# Minibinder variants against the citrate lyase acyl carrier protein

The target is the citrate lyase acyl carrier protein from Bacillota.

Target sequence: MERKERVISKAAKAGSLESNDLMIMIEPSDKLDITLNSVVKEQYGDMILKAVNEVLEDEGVTKANIVIDDKGALDFTIRARMRTAIERSQNEL

Starting binder sequence: SPADEAELRRLRRFLEFARNLLEQLPKLPPVGHEQLRAVLAEMRPLVPPAAREPYRKLQAAASQPDIPMETLLAVIEDVEDDLEDIIEERFG

A model of the two together, with the target as the first chain:
Amino acid sequence: MERKERVISKAAKAGSLESNDLMIMIEPSDKLDITLNSVVKEQYGDMILKAVNEVLEDEGVTKANIVIDDKGALDFTIRARMRTAIERSQNEL
Amino acid sequence: SPADEAELRRLRRFLEFARNLLEQLPKLPPVGHEQLRAVLAEMRPLVPPAAREPYRKLQAAASQPDIPMETLLAVIEDVEDDLEDIIEERFG
Repeated sequence: MERKERVISKAAKAGSLESNDLMIMIEPSDKLDITLNSVVKEQYGDMILKAVNEVLEDEGVTKANIVIDDKGALDFTIRARMRTAIERSQNEL
Repeated sequence: SPADEAELRRLRRFLEFARNLLEQLPKLPPVGHEQLRAVLAEMRPLVPPAAREPYRKLQAAASQPDIPMETLLAVIEDVEDDLEDIIEERFG
């Protein structure tokens, strides 16, 4: 059974730029582009991107422009905010 | 139906969030409680009506600044159980 693909239909965001949080911005695109800006990019950038990519794969998102501004978010926060951004980018009607 | 699919998706994501918390919170520094409250605030409009009581239970516990970790984890376990029952009742 093929996994259902989710289309990013409109621009959306989740989170905040507060300490120990992250802001995720997502918008429609013809390809997958992820830009990570993180105060801990050197140390934890790969772990942040792993969590992001795992959520994208689970949600079936293969085309989006995503910009992440991380101020030290924890794993469960990264995952929750990514899912929220995807949900907000959907046409609900 | 598309509405039932969206509801099930949101219920399952809340359940996954609860399960992630159970695994991760005991290992986290105190800053994890602030992030929990922030994530819950953002999630509120996405909580289906069927999960409003589990959500309120978790939000109330997370809003207690001095809640013992064991007490918070027990609330999250109850929320996990509630969500499993809701999904089973509605979609089992």

Every structure and outcome here is a computed prediction, unconfirmed by experiment.

## 1. Arg9Glu

Could you tell me whether Arg9Glu improves the predicted affinity of the starting binder?

No, predicted affinity drops sharply. Arg9, in the binder's first helix, rests against target Arg6 despite their shared charge. Glutamate might seem a better partner, yet the mutant cannot be placed reliably on the target. Repulsion from acidic target residues nearby is one possible cause. The starting design remains the reference for comparison.

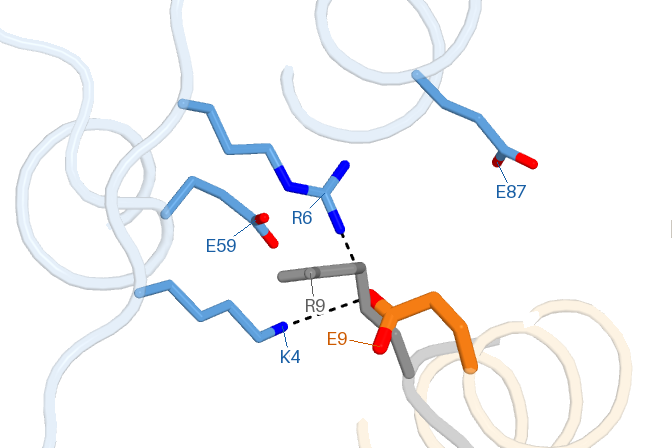
Arg9Glu near target Lys4, Arg6, Glu59 and Glu87, with the old side chain gray, the new one orange and target residues blue. Only one of the repeated predictions is pictured each time, with dashes for its possible hydrogen bonds; a bond that most other predictions lack is treated as absent in the text.

## 2. Ala38Ser

How does Ala38Ser fare against the reference?

It fares better in the prediction. Ala38, in the binder's second helix, only grazes target Arg81, whereas serine hydrogen-bonds to it. A small polar side chain seems to suit this charged neighbor better than a methyl group does. This design becomes the reference.

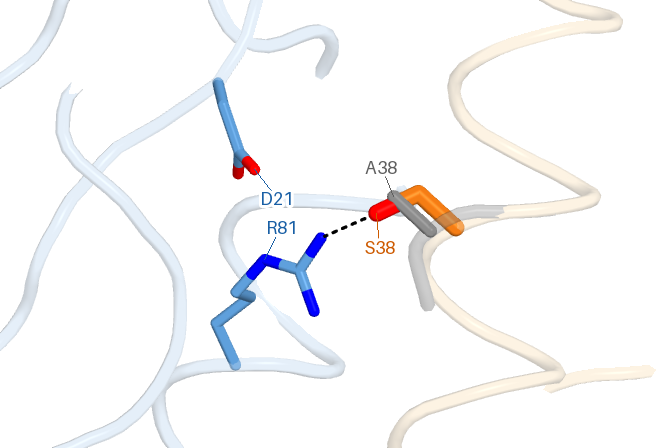
Ala38Ser beside target Asp21 and Arg81.

## 3. Arg13Glu

Would Arg13Glu be worth keeping?

No, predicted binding declines. Both side chains lie against target Arg83 from the first helix. Glutamate adds a salt bridge to target Arg6 but sits close to target Glu59 and Glu87, where repulsion probably outweighs that gain. Binder Glu16 also loses its salt bridge to target Arg83, and binder Phe17 its contact with target Phe76.

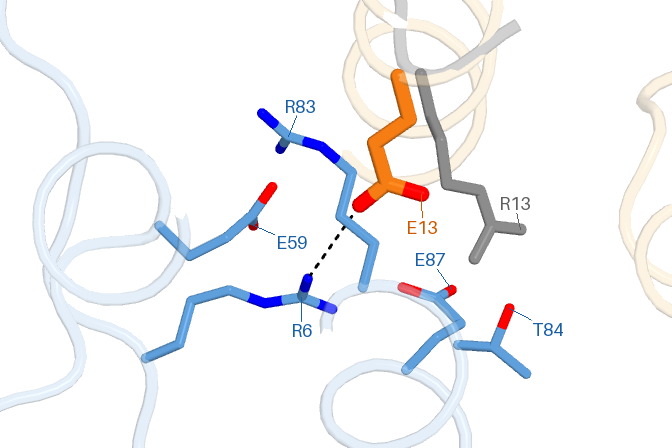
Arg13Glu among target Arg6, Glu59, Arg83 and Glu87.

## 4. Leu21Phe

Does Leu21Phe bring stronger predicted binding?

No, modelled binding roughly matches the reference. Either residue at this first-helix position packs against target Phe76, suggesting that both hydrophobic shapes serve. Nearby, binder Pro29 takes over from Leu28 in touching target Leu74, and elsewhere one salt bridge forms as another breaks. Leucine is retained.

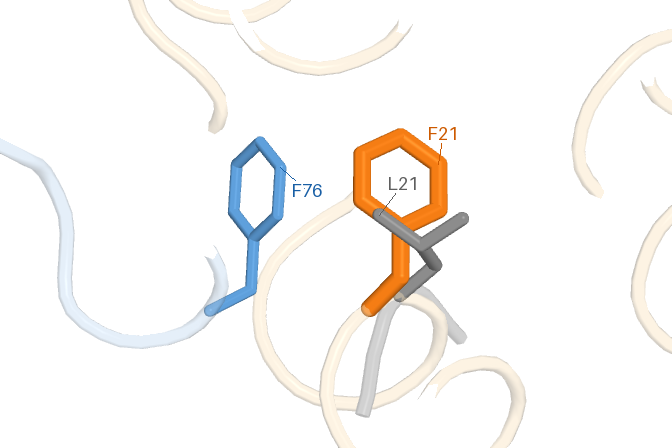
Leu21Phe next to target Phe76.

## 5. Arg9Tyr and Gln35Met

Is the pairing of Arg9Tyr and Gln35Met predicted to be affinity-enhancing, affinity-reducing or neutral?

It is predicted to reduce affinity. In the current reference, binder Arg9 forms a salt bridge with target Glu87, which tyrosine trades for a hydrogen bond to target Glu59. In the second helix, Gln35 hydrogen-bonds to target Thr77 and the backbone of target Asn20 and Leu74, while methionine offers only packing. Either mutation could be responsible, and neither is kept.

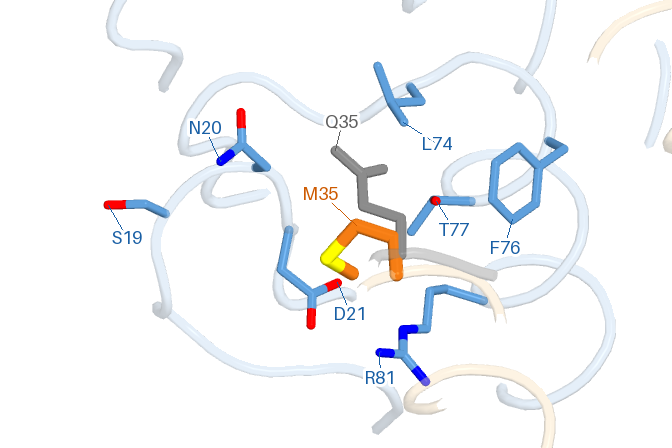
Gln35Met among target Asn20, Asp21, Leu74, Phe76 and Thr77.

## 6. Gln24His

Does Gln24His improve predicted affinity?

No, predicted affinity drops. Gln24, in the first helix, lies against target Asp75 and Phe76, hydrogen-bonding to the former and to the backbone of the latter. Histidine scarcely reaches Asp75, and binder Gln35 loses its bond to the backbone of target Leu74. The rigid ring may fit poorly here and disturb neighboring contacts, so the cost need not come from losing glutamine itself.

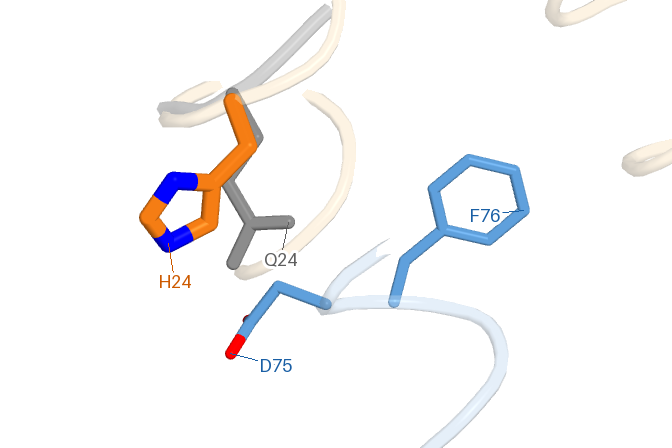
Gln24His beside target Asp75 and Phe76.

## 7. Glu42Asp

How does Glu42Asp compare with the reference?

It fares far worse in the prediction. From the second helix, Glu42 forms salt bridges with target Arg81 and Arg88, hydrogen-bonds to the backbone of target Gly15, and packs against both arginines and target Ala14 and Thr84. Aspartate, one carbon shorter, keeps only the salt bridges. The site appears to need reach as well as charge.

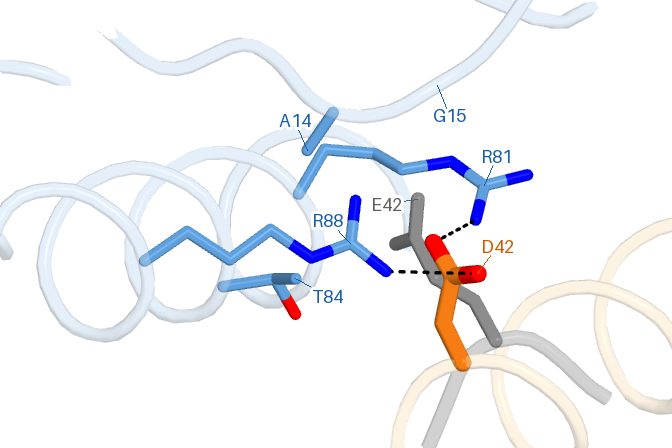
Glu42Asp among target Ala14, Gly15, Arg81, Thr84 and Arg88.

## 8. Gln24Gly

If Gln24Gly were adopted, would it be worth keeping?

Not especially, since predicted binding barely changes. Glycine gives up glutamine's contacts with target Asp75 and Phe76, while binder Pro29 gains one with target Leu74. The glutamine's hydrogen bonds therefore look dispensable, which suggests that histidine brings a penalty of its own. The reference keeps Gln24.

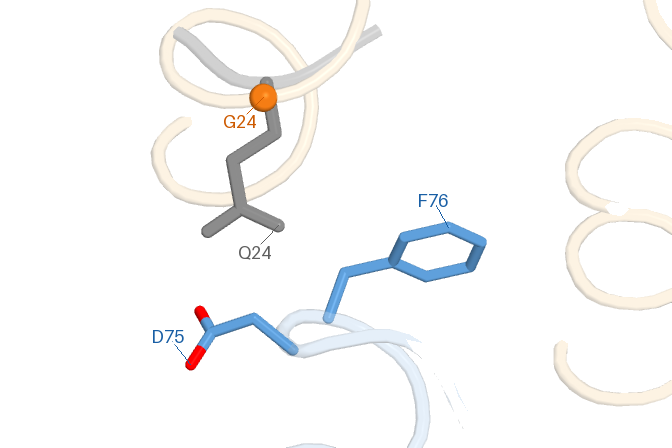
Gln24Gly beside target Asp75 and Phe76.

## 9. Arg9Tyr

Does Arg9Tyr alone strengthen predicted binding?

No, predicted binding weakens. Tyrosine hydrogen-bonds to target Glu59 but loses arginine's salt bridge to target Glu87 and its packing against target Arg6. Binder Phe17 also parts from target Ala80. This mutation is thus unfavorable even without Gln35Met, and a preference for positive charge would explain both the tyrosine and glutamate results.

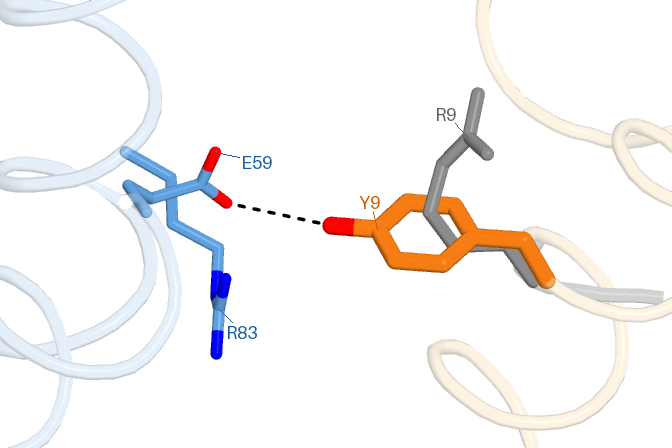
Arg9Tyr near target Glu59 and Arg83, with the old binder laid onto the new pose.

## 10. Ala3Glu and Leu46Asp

Should Ala3Glu with Leu46Asp be classed as enhancing, reducing or neutral for predicted affinity?

The pair reduces predicted affinity. Binder Ala3, early in the first helix, only brushes target Leu93, and glutamate finds no lasting partner. In the second helix, Leu46 rests against target Glu87, a contact that aspartate nearly loses. Replacing that packing with an acid beside another acid is a plausible cost, although the mutations are not tested separately.

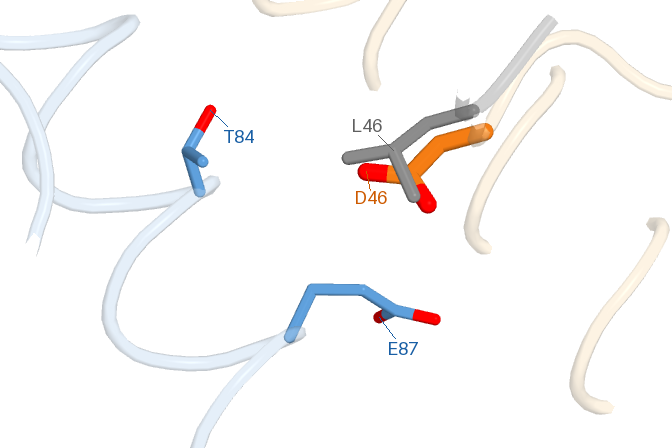
Leu46Asp near target Thr84 and Glu87.

## 11. Arg9Met and Gln35Glu

Could you tell me whether Arg9Met and Gln35Glu together improve predicted affinity?

No, predicted affinity falls steeply, and no dependable bound arrangement emerges. Methionine cannot reproduce the salt bridge from binder Arg9 to target Glu87. Glutamate lacks the amide with which Gln35 donates hydrogen bonds to the target backbone, and it brings a charge toward target Leu74 and Phe76. Either could matter, but there are no reliable new contacts to judge by.

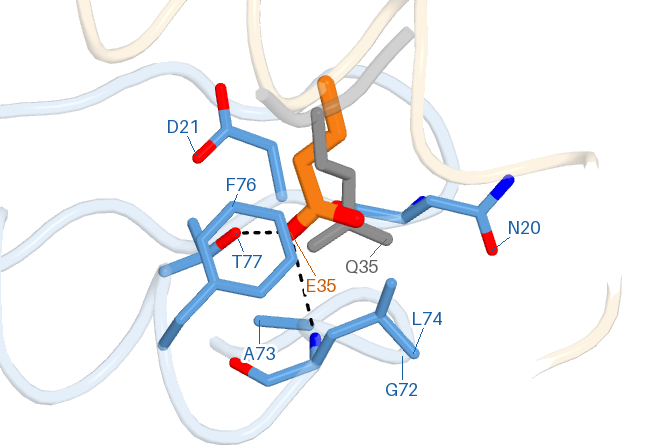
Gln35Glu with target Asn20, Asp21, Leu74, Phe76 and Thr77.

## 12. Leu36Ile

How does Leu36Ile fare against the reference?

It fares better in the prediction. Both side chains meet target Phe76 from the second helix, and neighboring binder Gln35 actually loses its hydrogen bonds to target Asn20, Leu74 and Thr77. The contacts do not explain the gain, though isoleucine's branching may fit the ring better. This design, carrying Ser38 and Ile36, becomes the reference.

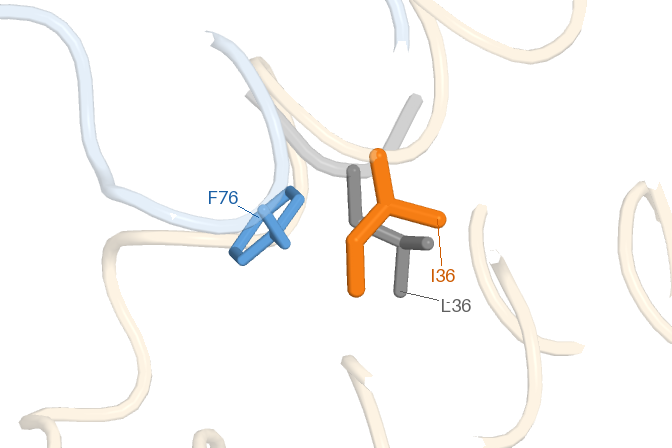
Leu36Ile next to target Phe76.

## 13. Arg10Lys and Ser38Ala

Would Arg10Lys with Ser38Ala be worth keeping?

No, predicted binding declines. Arg10, in the first helix, packs against target Glu87 and forms a salt bridge with it, while lysine hardly makes contact. Alanine at binder position 38 gives up the hydrogen bond to target Arg81. Undoing the gain from design 2 probably contributes, so lysine's own effect remains uncertain.

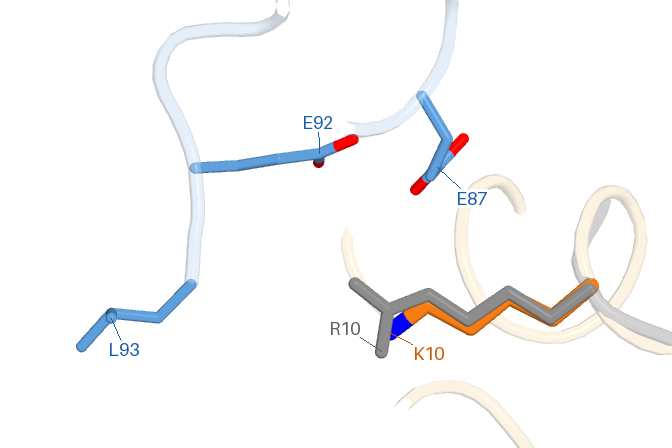
Arg10Lys near target Glu87, Glu92 and Leu93.

## 14. Arg13Ile and Gly32Pro

Do Arg13Ile and Gly32Pro bring stronger predicted binding?

Yes, much stronger binding is predicted. Isoleucine keeps Arg13's packing against target Arg83 and Glu87. It sheds salt bridges to target Glu59 and Glu87, but also removes a positive charge close to target Arg6 and Arg83. In the binder's loop, Gly32 only skims target Leu74 and Phe76, whereas proline packs against both. Binder Asn20 also gains contact with target Phe76.

Less repulsion, fuller hydrophobic contact and a stiffer loop could all help, and neither mutation can be credited alone. Both enter the reference.

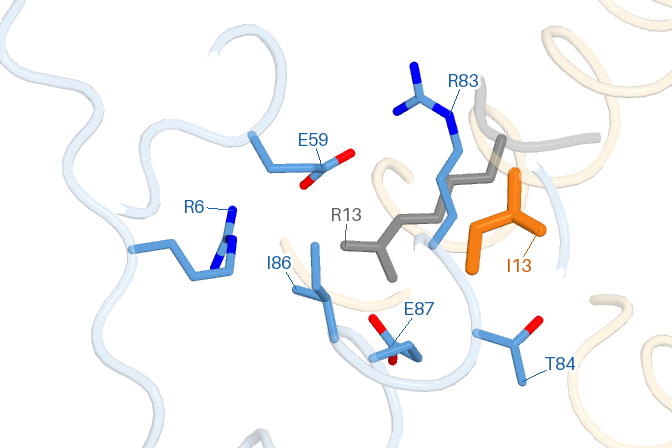
Arg13Ile among target Arg6, Glu59, Arg83 and Glu87.

## 15. Phe17Tyr and Glu42Met

Is Phe17Tyr with Glu42Met predicted to be affinity-enhancing, affinity-reducing or neutral?

It is predicted to reduce affinity greatly. Tyrosine in the first helix keeps contact with target Phe76 and adds target Ala80. Methionine lies against target Ala80, Arg81 and Thr84 but forfeits Glu42's salt bridges and backbone hydrogen bond. Binder Gln35 and Ile36 also lose touch with target Phe76. Design 7 makes the loss of Glu42 a likely cause, though tyrosine may contribute.

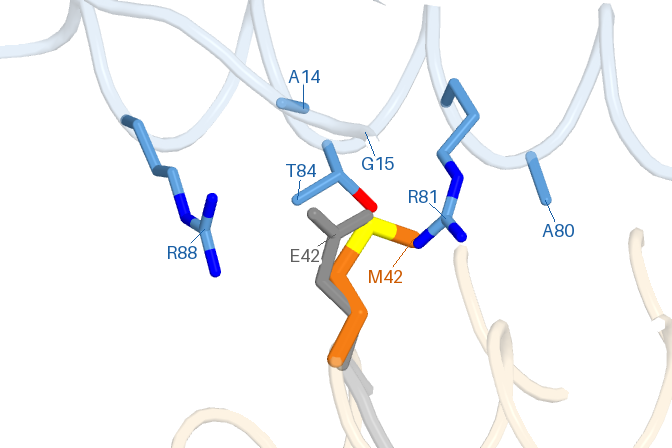
Glu42Met among target Gly15, Ala80, Arg81, Thr84 and Arg88.

## 16. Leu21Ser

Does Leu21Ser improve predicted affinity?

No, predicted affinity drops sharply. The binder adopts a different pose, in which serine touches target Leu74 and Phe76 and hydrogen-bonds to the Phe76 backbone. These contacts apparently cannot replace leucine's hydrophobic bulk against that ring, which may help hold the original arrangement.

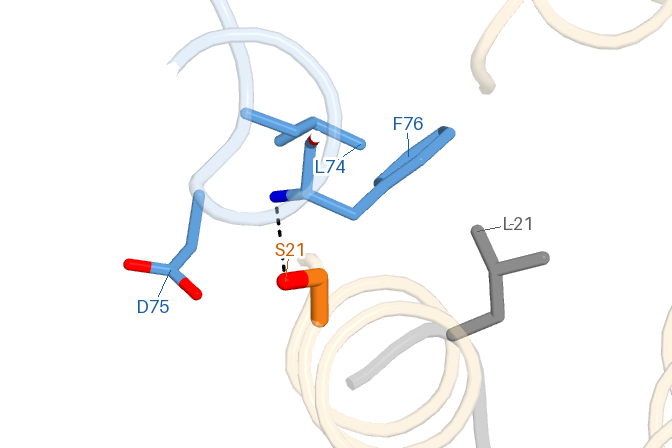
Leu21Ser near target Leu74, Asp75 and Phe76, with the old binder laid onto the new pose.

## 17. Leu21Tyr

How does Leu21Tyr compare with the reference?

It fares far worse in the prediction. Tyrosine contacts target Phe76 as leucine does, so the contacts leave the drop unexplained. Since phenylalanine is tolerated in design 4, the hydroxyl may be costly in these hydrophobic surroundings. The reference has also gained Ile36 and Pro32 since then, which could leave less room for a ring.

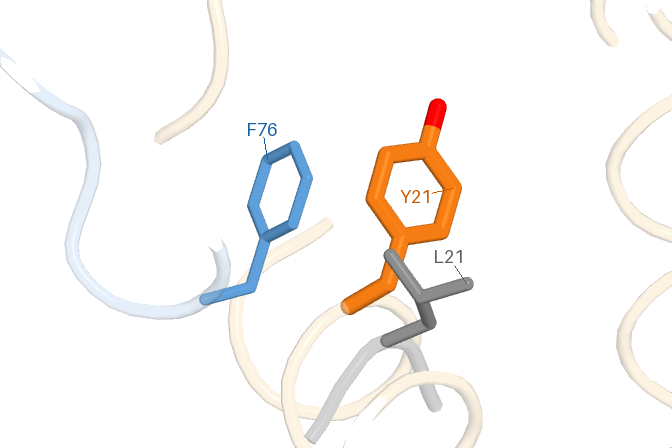
Leu21Tyr next to target Phe76.

## 18. Ser38Asp

If Ser38Asp were adopted, would it be worth keeping?

Not especially, as predicted binding hardly moves. Aspartate loses serine's hydrogen bonds to target Arg81 and sits near the like charge of target Asp21, while binder Asn20 leaves target Phe76. General attraction to Arg81 may offset these costs, so polarity could matter more here than any particular bond. Serine stays.

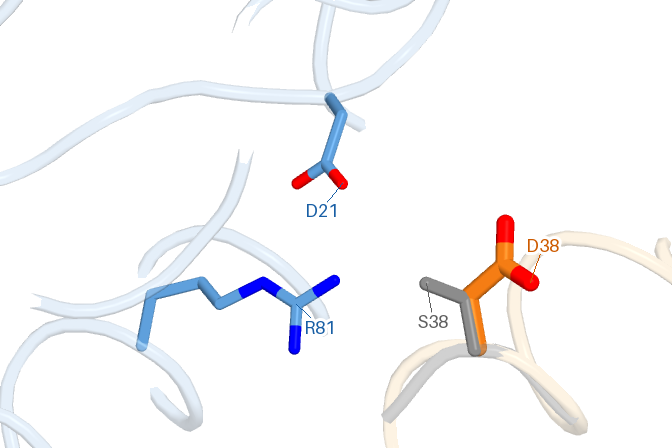
Ser38Asp beside target Asp21 and Arg81.

## 19. Glu16Ala

Is Glu16Ala enhancing, reducing or neutral for predicted affinity?

It is predicted to be about neutral. In this reference, Glu16 in the first helix rests against target Arg83 without a salt bridge, and alanine preserves the contact. The carboxylate therefore seems to add little. Binder Asn20 again leaves target Phe76 at no evident cost. The reference is unchanged.

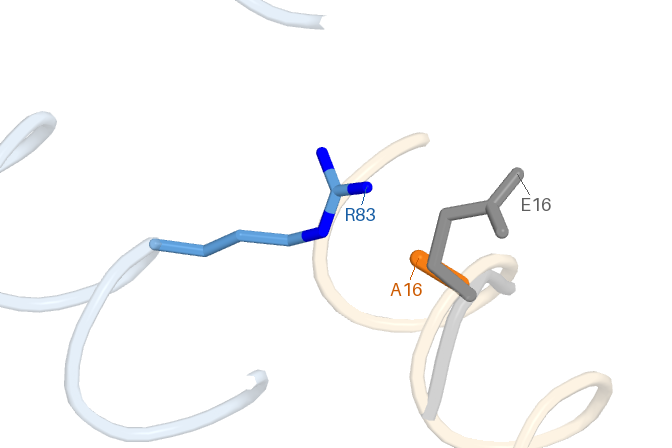
Glu16Ala next to target Arg83.

## What does this target want from a binder?

The best overall is design 14, which carries Arg13Ile, Gly32Pro, Leu36Ile and Ala38Ser. Its interface is modelled with confidence, and its predicted binding is far better than that of the start.

Its sequence is: SPADEAELRRLRIFLEFARNLLEQLPKLPPVPHEQIRSVLAEMRPLVPPAAREPYRKLQAAASQPDIPMETLLAVIEDVEDDLEDIIEERFG

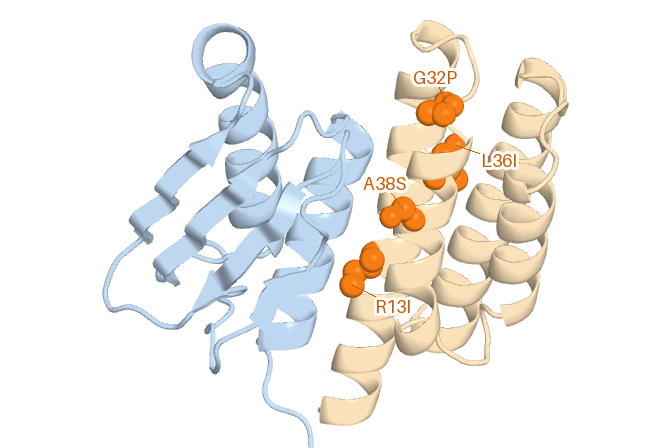
The whole final complex, with the target pale blue, the binder pale orange and side chains that differ from the start as orange spheres.

The predictions favor hydrophobic cover for target Phe76, supplied by binder Phe17, Leu21, Pro32 and Ile36, with Leu28 and Pro32 covering target Leu74. Isoleucine is preferred to leucine at position 36. Position 21 appears to need a sizable nonpolar side chain.

Around target Arg81 and Arg88, they favor glutamate at binder position 42, long enough to combine salt bridges, packing and a backbone hydrogen bond, along with a small polar residue at 38. Around target Glu87, they favor arginine at binder position 9. Arg10, Ile13 and Leu46 complete that patch, though the evidence for them, as for Pro32, comes from paired mutations. Binder positions 16 and 24 tolerate alanine and glycine respectively, so a visible contact is not always an important one.

The predictions argue against glutamate at binder positions 9 or 13, tyrosine at 9, serine or tyrosine at 21, histidine at 24 and a shorter acid at 42. Less certainly, they also disfavor aspartate at 46, methionine at 42 and glutamate at 35.